# Reading an antibody interface with a bacterial DUF5678 protein

We began with an antibody Fv modelled against a bacterial DUF5678 domain-containing protein, its loops resting across the target's helices and against the edge of a strand. Nothing was tested at the bench; all structures and effects on binding were computed.

Target sequence: MTDKKRFLEKNSILIKEFDRYVLEHPAFANKIPDNALVVMHLEGDDEFNNWAKETAQSVAEKDNPIVYVTITELKPVRSRIEKLKLELAA

Starting design: VH: QVQLVQSGAEVKKPGSSVKVSCKASGYTSDDYLISWVRQAPGQGLEYLGIIDLEDGETNYNEKFKGRVTITADKSTSTAYMELSSLRSEDTAVYYCARGPLLDFEIPNPEFVWGQGTMVTVSS VL: DVVMTQSPLSLPVTLGQPASISCRSSQSFLFFLGGPNLYWFQQRPGQSPRRLIYKVSKRDSGVPDRFSGSGSGTDFTLKISRVEAEDVGVYYCMQSFDDTWTFGQGTKLEIK

Here is the predicted structure of the unmutated complex.
């Protein structure tokens, strides 16, 4: 997997997490300009953050302000299994 | 100019499988993906899945997961889509399409469709 | 899951008049770097689809400037300023995100 694909996968995960956050905090969306290019950063991941920043600067258009959303902490991943059943094959 | 050439039409019986090929020709970069889309007669477009020709990684529409398998042969620049357990409702034209891996970085990304492959499922 | 809903599904238009096709997403999306993209495709009778618009509003190579795309949030529009006979066909919007493509139902444009 190339570095670009690894960064794309992380980027997609962070976008989905932020979209979910905004659904739970709808007033937060009002803080983002309508025409903004939204760029995800994750505190502690300099390699990803540098890639995202450089890419955004290279593609940003004059009338699209860049807004950085830095996630400072993510909750740990936990199982979504609520119920299960174990069966041994005969 | 990139062209996608697909294999010919197929007539299949219910319960069988079909494998459609899609060969990329012309000069292309390594940063393209091949997607598969179908269209039943008189109906709209339906996404099946996508493959990266470089490393063989795939993503499938959940509706078809378990019945569709997308593979690639990098040495011949060919992608394949196999649909198993065919039913009459699988009768459709099957298209491949190619677009860039990082389309947000490219000012004018190329996007090309194959000519389509008619698959008819009848008893 | 994202659903793309087009209206109208059938669009009879007088030659030389404007046409407007609406595409609505079930989920609002912001303009993220590497985020969701919105495309418009044209499929003429008996032909494969052809891309007209990418990134909401950018015309593909060789697409006449009478075609324009616009929109944000949940609402996107394809406009044809003056319909020509060659514009007959079915038009699809499509959202692309995370290697998943989601098409609208299509809008059949006909000359009346």
């Amino acid at each position: 997997m190339t570095d670009k694909k690894r960064f794309l996968e992380k980027n997609s995960i962070l976008i989905k997490e932020f979209d979910r956050y905004v659904l739970e905090h709808p007033a937060f969306a009002n803080k983002i300009p309508d025409n903004a290019l939204v760029v995800m950063h994750l505190e502690g991941d300099d390699e990803f953050n540098n890639w995202a920043k450089e890419t955004a600067q290279s593609v940003a258009e004059k009338d699209n302000p860049i807004v950085y959303v830095t996630i400072t902490e993510l909750k740990p991943v936990r199982s979504r299994i609520e119920k299960l059943k174990l069966e041994l094959a005969a | 100019q990139v062209q996608l050439v697909q294999s010919g039409a197929e007539v299949k019986k219910p319960g069988s499988s079909v494998k459609v090929s899609c060969k990329a020709s012309g000069y292309t970069s390594d940063d393209y993906l091949i997607s598969w889309v179908r269209q039943a007669p008189g109906q709209g477009l339906e996404y099946l899945g996508i493959i990266d020709l470089e490393d063989g990684e795939t993503n499938y529409n959940e509706k078809f997961k378990g019945r569709v398998t997308i593979t690639a042969d990098k040495s011949t620049s060919t992608a394949y889509m196999e649909l198993s357990s065919l039913r009459s409702e699988d009768t459709a034209v099957y298209y491949c399409a190619r677009g860039p891996l990082l389309d947000f970085e490219i000012p004018n990304p190329e996007f090309v469709w194959g000519q389509g492959t008619m698959v008819t499922v009848s008893s | 899951d994202v659903v793309m809903t087009q209206s109208p599904l059938s669009l009879p238009v007088t030659l030389g008049q404007p046409a407007s096709i609406s595409c609505r997403s079930s989920q609002s999306f912001l303009f993220f770097l590497g985020g969701p993209n919105l495309y418009w495709f044209q499929q003429r009778p008996g032909q494969s689809p052809r891309r007209l618009i990418y990134k909401v509003s950018k015309r593909d190579s060789g697409v006449p400037d009478r075609f324009s795309g616009s929109g944000s949030g949940t609402d996107f529009t394809l406009k044809i300023s003056r319909v020509e006979a060659e514009d007959v066909g079915v038009y699809y919007c499509m959202q692309s995100f995370d290697d998943t493509w989601t098409f609208g139902q299509g809008t059949k444009l006909e000359i009346k």

HC and LC mark the antibody's heavy and light chains, and numbered residues without either label belong to the target. Numbering runs sequentially along each chain.

In CDR-L1, LC Phe31 and LC Leu33 made backbone hydrogen bonds with target Val38. LC Phe32 lay against Ile15, Phe18, Asp19, Val38 and Met40, while LC Leu33 nestled among Val39, Ala52, Thr55 and Ala56. CDR-H3 covered Leu8. Around this largely nonpolar surface ran salt bridges: HC Asp52, HC Asp55 and HC Glu57 with Lys5, HC Glu105 with Lys4, LC Lys58 with Glu61, and LC Asp98 with Lys16.

Each mutant was made from the best design so far, the incumbent, and ranked against it.

## 1. LC F31W/F32S

The LC F31W/F32S mutant was predicted to bind less tightly than the starting design, which stayed the incumbent. The model could not place it reliably, so we had no new contacts to read. Serine could hardly cover the nonpolar patch under LC Phe32, though the bulky tryptophan may also have contributed.

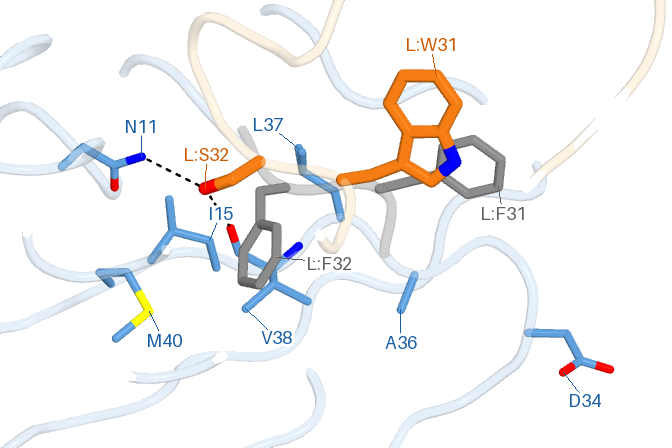
LC F31W/F32S near Ile15, Val38 and Met40, with old side chains gray, new ones orange and target residues blue. In every panel, a dashed line is a polar contact in that particular model; a bond that most other predictions lack is treated as absent in the text.

## 2. LC G34A/D98F

Computed binding after LC G34A/D98F was far better than the incumbent's, and both swaps were kept. LC Phe98 gave up the salt bridge to Lys16 and leaned on Leu8, Glu9 and Ser12. LC Ala34 grazed Asn11 and Ile15, as glycine had, and also Leu8. A like-charge approach between HC Glu57 and Glu9 disappeared. Burying more helix surface plausibly helped, but neither swap was tested alone.

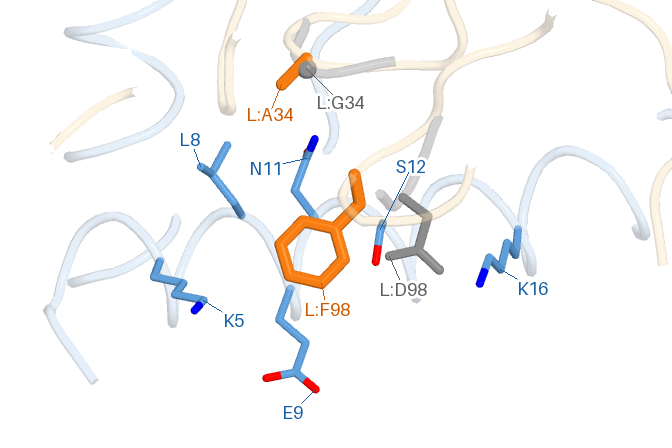
LC G34A/D98F beside Leu8, Glu9, Asn11, Ser12 and Lys16.

## 3. HC L102W/LC S28N

The model said HC L102W/LC S28N strengthened the interface, making this the incumbent. HC Leu102 had rested on Leu8, and the larger tryptophan reached Lys4 too. LC Asn28 lost serine's faint touch on Asp19. Covering the lysine's nonpolar stem was a possible explanation, although the swaps' effects could not be separated.

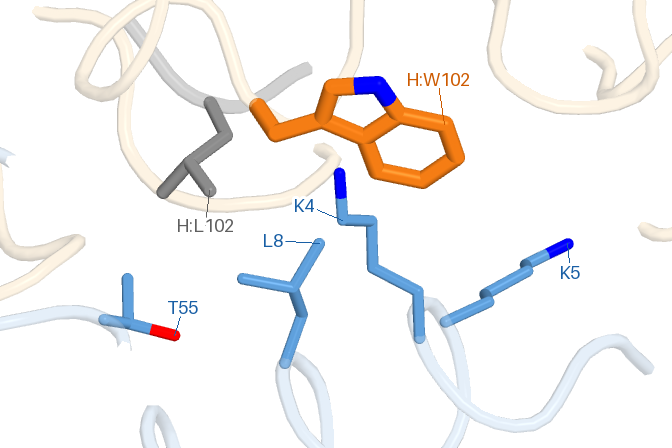
HC L102W among Lys4, Lys5, Leu8 and Thr55.

## 4. HC D30N

With HC D30N on the binder, predicted binding was about flat, and the incumbent stayed. The aspartate had only brushed Thr2, and the asparagine found no lasting partner. Charge at this fringe position apparently mattered little.

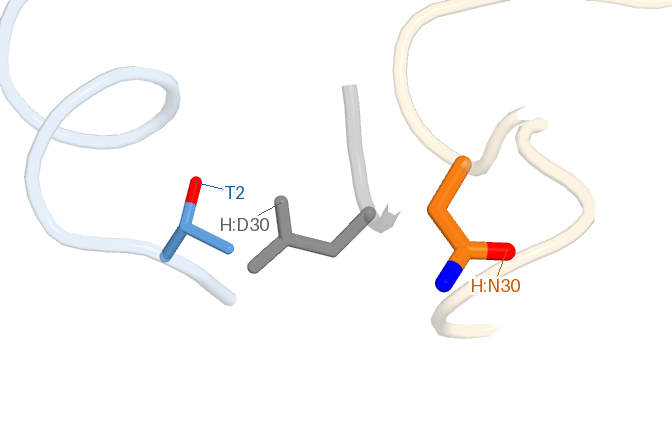
HC D30N next to Thr2.

## 5. LC F31N

For the LC F31N mutant, modelled binding probably improved, and the swap was carried forward. Both residues made the same backbone hydrogen bond with Val38, so the contacts did not explain the gain. Asparagine readily adopts unusual turn geometries and may have suited the loop's shape.

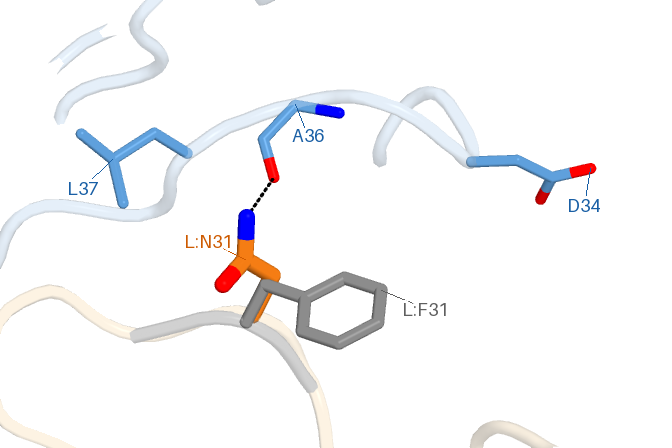
LC F31N near Asp34, Ala36 and Leu37.

## 6. LC N31A

For the LC N31A mutant, the computed interface bound far worse, so asparagine stayed. Notice that the backbone bond to Val38 survived again. Something about the side chain seemed to matter, perhaps its support of the loop, which the target contacts could not reveal.

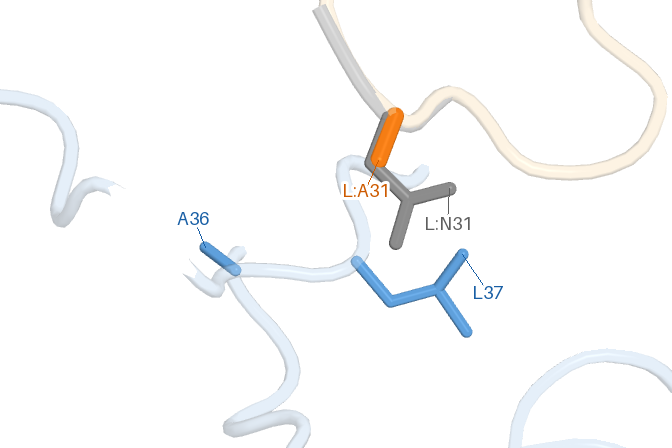
LC N31A beside Ala36 and Leu37.

## 7. HC F104R/LC A34Q

The HC F104R/LC A34Q mutant was expected to bind less tightly than the incumbent and was dropped. HC Phe104 had pressed against Val59, whereas arginine only skimmed it and Leu37. LC Gln34 replaced alanine's light touches with hydrogen bonds to Asn11 and the backbones of Leu8 and Ser12, but LC Leu33 lost its own bond to Asn11. The new bonds may have come at the expense of the existing fit, though either swap could have caused the decline.

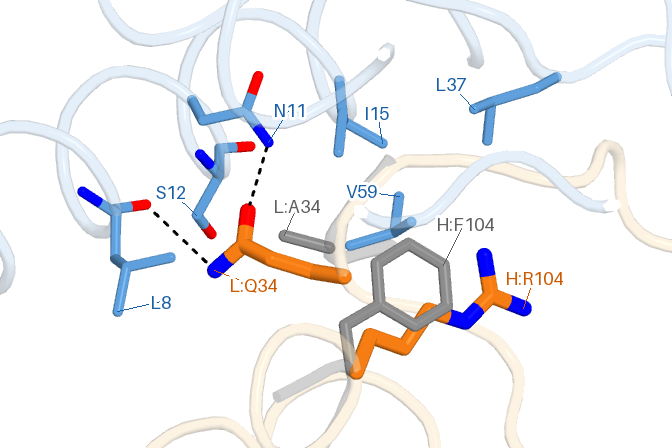
HC F104R/LC A34Q with Leu8, Asn11, Ser12, Leu37 and Val59.

## 8. HC L101K/LC F32Y

Predicted binding after HC L101K/LC F32Y was worse, and the incumbent held. LC Tyr32 preserved the ring's nonpolar contacts and added a hydrogen bond to Asp19. HC Lys101, however, lost leucine's hold on Lys5 and Leu8, and HC Trp102 came away from Trp51. A positive charge near the target's lysines seemed the likelier problem, but it was not isolated.

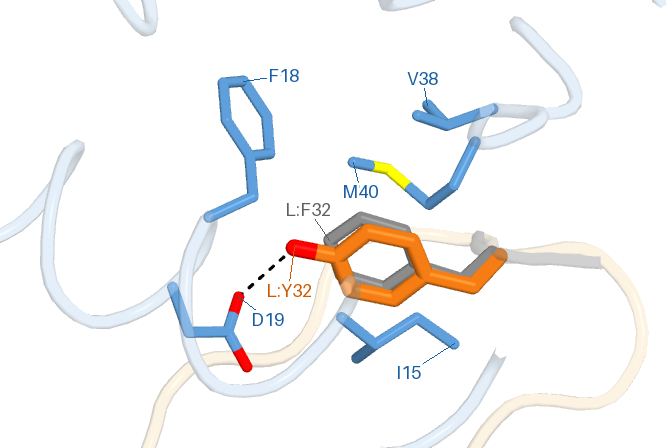
LC F32Y among Ile15, Phe18, Asp19, Val38 and Met40.

## 9. LC L33A/P36E

According to the model, LC L33A/P36E greatly weakened the interface, and neither swap was kept. No trustworthy bound arrangement emerged. Alanine presumably left empty the space LC Leu33 had filled among Val39, Ala52, Thr55 and Ala56. LC Pro36 had no stable target partner, but losing its rigidity could have loosened the loop.

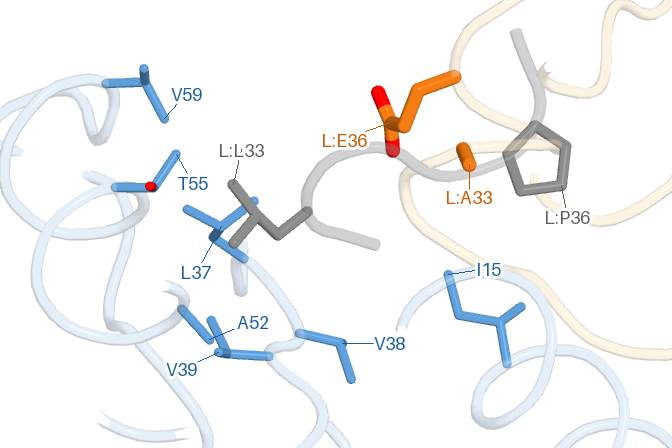
LC L33A/P36E laid onto the earlier design's pose, near Val38, Val39, Ala52 and Thr55.

## 10. HC D55W

With HC D55W on the binder, computed binding went down, and aspartate remained. Tryptophan lay against Thr2 and Lys5 but could not form the salt bridge to Lys5. Here, added surface apparently did not repay the lost charge pair.

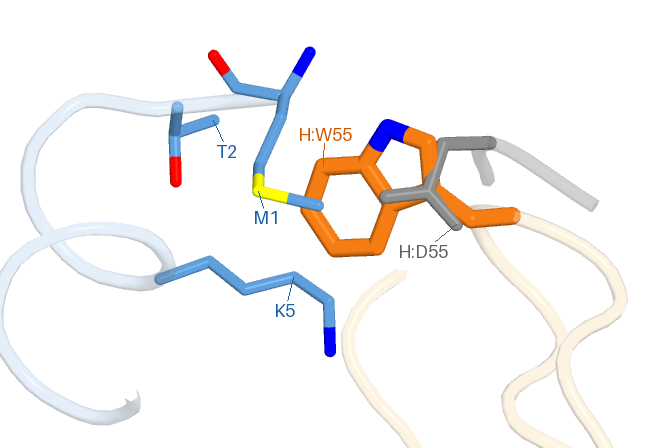
HC D55W beside Met1, Thr2 and Lys5.

## 11. HC W102M/LC N28Y

For the HC W102M/LC N28Y mutant, binding probably improved, by the model's estimate, and it became the incumbent. Flexible HC Met102 kept tryptophan's contacts with Lys4 and Leu8 while letting go of Trp51. LC Tyr28 merely brushed Asp19, as asparagine had. These contacts offered no clear reason for the gain.

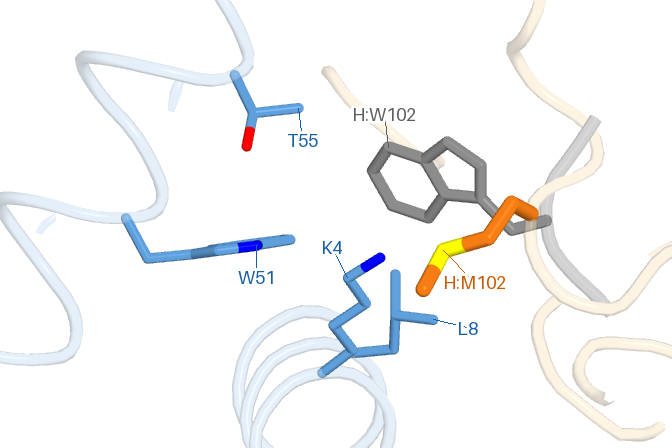
HC W102M with Lys4, Leu8, Trp51 and Thr55.

## 12. LC Y28N/N31V

For the LC Y28N/N31V mutant, the modelled interface bound far worse, and both swaps were discarded. The touch on Asp19 and the backbone bond to Val38 persisted. Elsewhere, LC Phe29 left Asp19, LC Lys58 lost its salt bridge to Glu61, and LC Leu30 met Ile32. Branched valine may have shifted the loop, consistent with the earlier sensitivity of LC position 31, but the reversal at LC position 28 could have contributed.

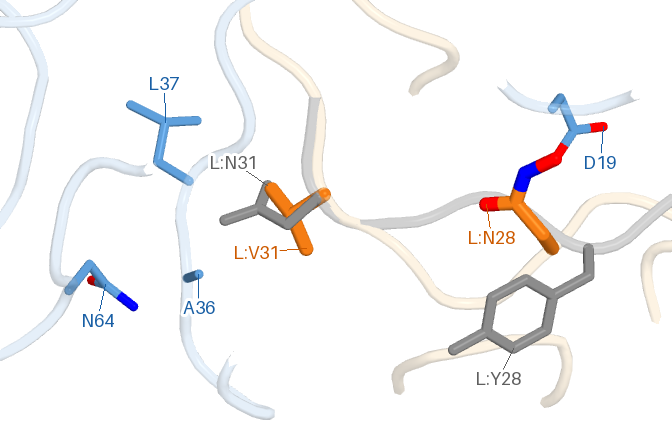
LC Y28N/N31V near Asp19, Ala36, Leu37 and Asn64.

## 13. HC F104Y/LC N31Y

The HC F104Y/LC N31Y mutant was predicted to bind far less tightly, leaving the incumbent in place. LC Tyr31 lost the backbone bond and only grazed Leu37 and Val38. HC Tyr104 kept Thr55 and Val59 but left Leu8, while HC Glu105 gained a salt bridge to Lys4. Disturbed pairing with the target strand was a reasonable suspect, though the swaps came together.

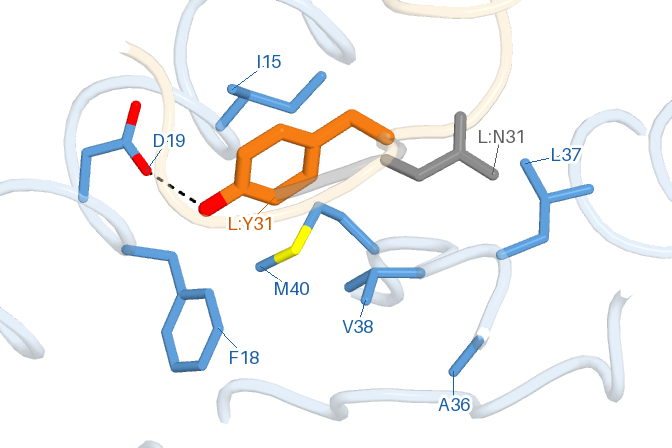
LC N31Y with Phe18, Ala36, Leu37 and Val38.

## 14. LC A34T

Modelled binding after LC A34T was far worse than the incumbent's, so alanine stayed. Threonine turned light touches into firm contact with Leu8 and a hydrogen bond to Asn11. Other contacts shifted: HC Asp31 reached Met1, but HC Asp52 and HC Leu101 no longer lay snugly against Lys5, and HC Phe104 left Val59. A branched side chain may have acted as a wedge against the helix.

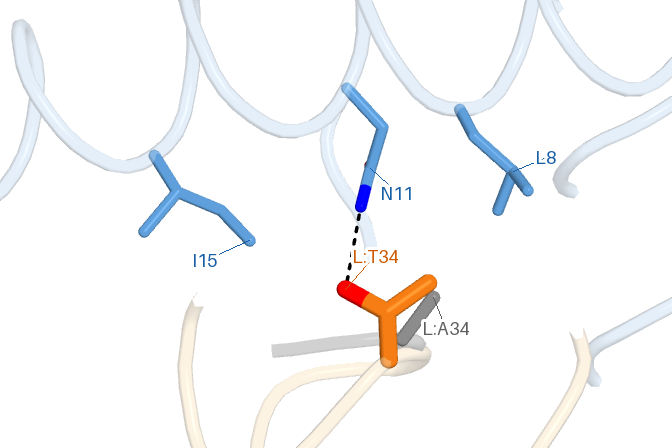
LC A34T facing Leu8, Asn11 and Ile15.

## 15. HC F104D

The model said HC F104D left binding essentially intact, and the incumbent was retained. Aspartate still met Val59 but lost Leu8 and Thr55. Meanwhile, HC Glu105 paired with Lys4 and LC Asn31 settled against Leu37. Either those gains compensated, or the ring had contributed less than its contacts suggested.

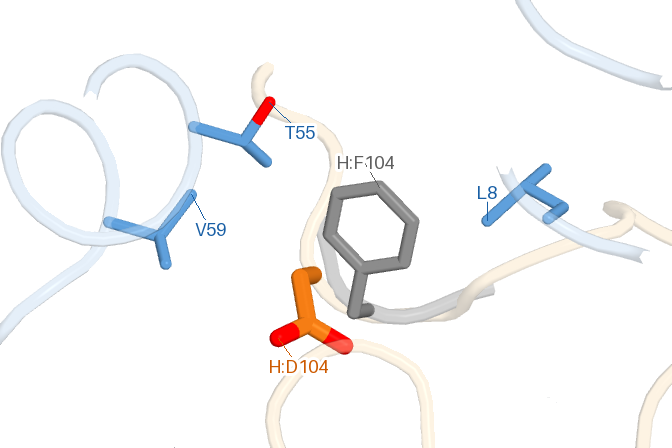
HC F104D near Leu8, Thr55 and Val59.

## 16. HC D55E

With HC D55E on the binder, predicted binding fell sharply, and the swap was dropped. The charge was unchanged, yet the salt bridge gave way to glancing contact with Met1 and Lys5. HC Glu57 lost its bridge to Lys5 too, and HC Asp52 its close fit there. One extra methylene apparently upset the whole acidic cluster.

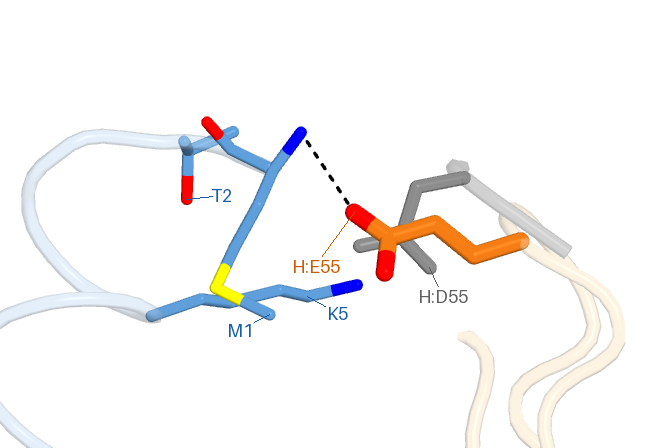
HC D55E beside Met1, Thr2 and Lys5.

## 17. HC D55G/LC L33S

For the HC D55G/LC L33S mutant, computed binding probably deteriorated, and by a wide margin, so the incumbent stood. Its placement on the target was too uncertain to interpret. Glycine removed a partner for Lys5, and serine put a small polar group where leucine had met nonpolar surface. Either loss might have been enough.

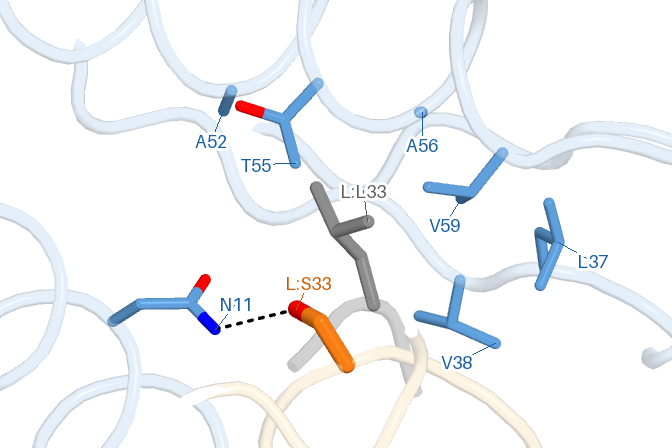
LC L33S among Asn11, Val38, Ala52, Thr55 and Ala56.

## 18. LC F32D/L33D

For the LC F32D/L33D mutant, the interface was predicted to bind far worse, and neither swap was kept. Again the model settled on no dependable complex. LC Phe32 and LC Leu33 had covered nonpolar surfaces around Phe18 and Val39, where burying carboxylates would likely strip away their water with little in return.

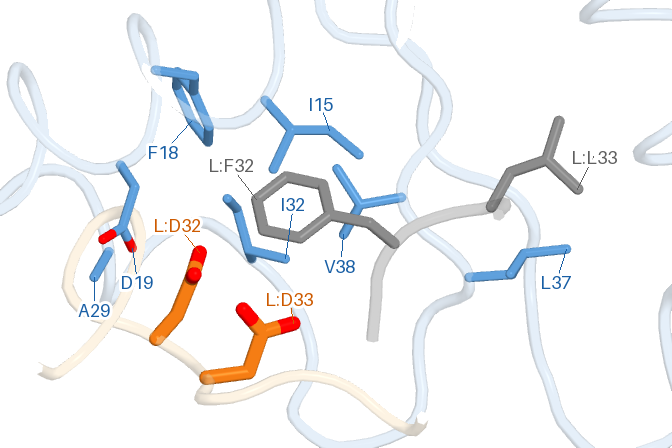
LC F32D/L33D laid onto the earlier design's pose, near Ile15, Phe18, Asp19 and Val38.

## What this target asked of a binder

The overall best was mutant 11, which carried HC L102M and LC S28Y/F31N/G34A/D98F relative to the start. Its predicted binding was far better than the starting design's, and its interface was modelled with confidence.

Final design: VH: QVQLVQSGAEVKKPGSSVKVSCKASGYTSDDYLISWVRQAPGQGLEYLGIIDLEDGETNYNEKFKGRVTITADKSTSTAYMELSSLRSEDTAVYYCARGPLMDFEIPNPEFVWGQGTMVTVSS VL: DVVMTQSPLSLPVTLGQPASISCRSSQYFLNFLAGPNLYWFQQRPGQSPRRLIYKVSKRDSGVPDRFSGSGSGTDFTLKISRVEAEDVGVYYCMQSFFDTWTFGQGTKLEIK

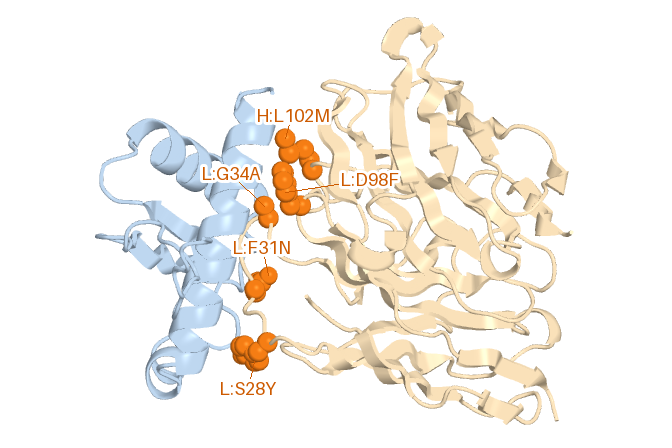
The whole final complex, with the target pale blue, the binder pale orange and side chains that differ from the start as orange spheres.

The predictions favored a CDR-L1 whose backbone paired with Val38, with an aromatic ring at LC position 32 over Ile15, Phe18 and Met40, and leucine at LC position 33 against Val39 and Ala52. Every mutant with a small or charged residue at either position fared worse, although each carried a second swap. Asparagine was the best residue tried at LC position 31. At LC position 34, they favored little alanine over larger polar side chains, even those that added hydrogen bonds.

Along the helix running from Lys4 to Lys16, the favored design offered nonpolar cover from HC Leu101, HC Met102, LC Phe97 and LC Phe98. It met Lys5 with HC Asp52, HC Asp55 and HC Glu57, and at HC position 55 even glutamate was a poor substitute. HC positions 30 and 104 each tolerated a swap. Overall, the predictions favored preserving the nonpolar contacts and the geometry of the acidic cluster, while avoiding bulk at LC position 34, replacement of LC Asn31 and, less certainly, positive charge in CDR-H3.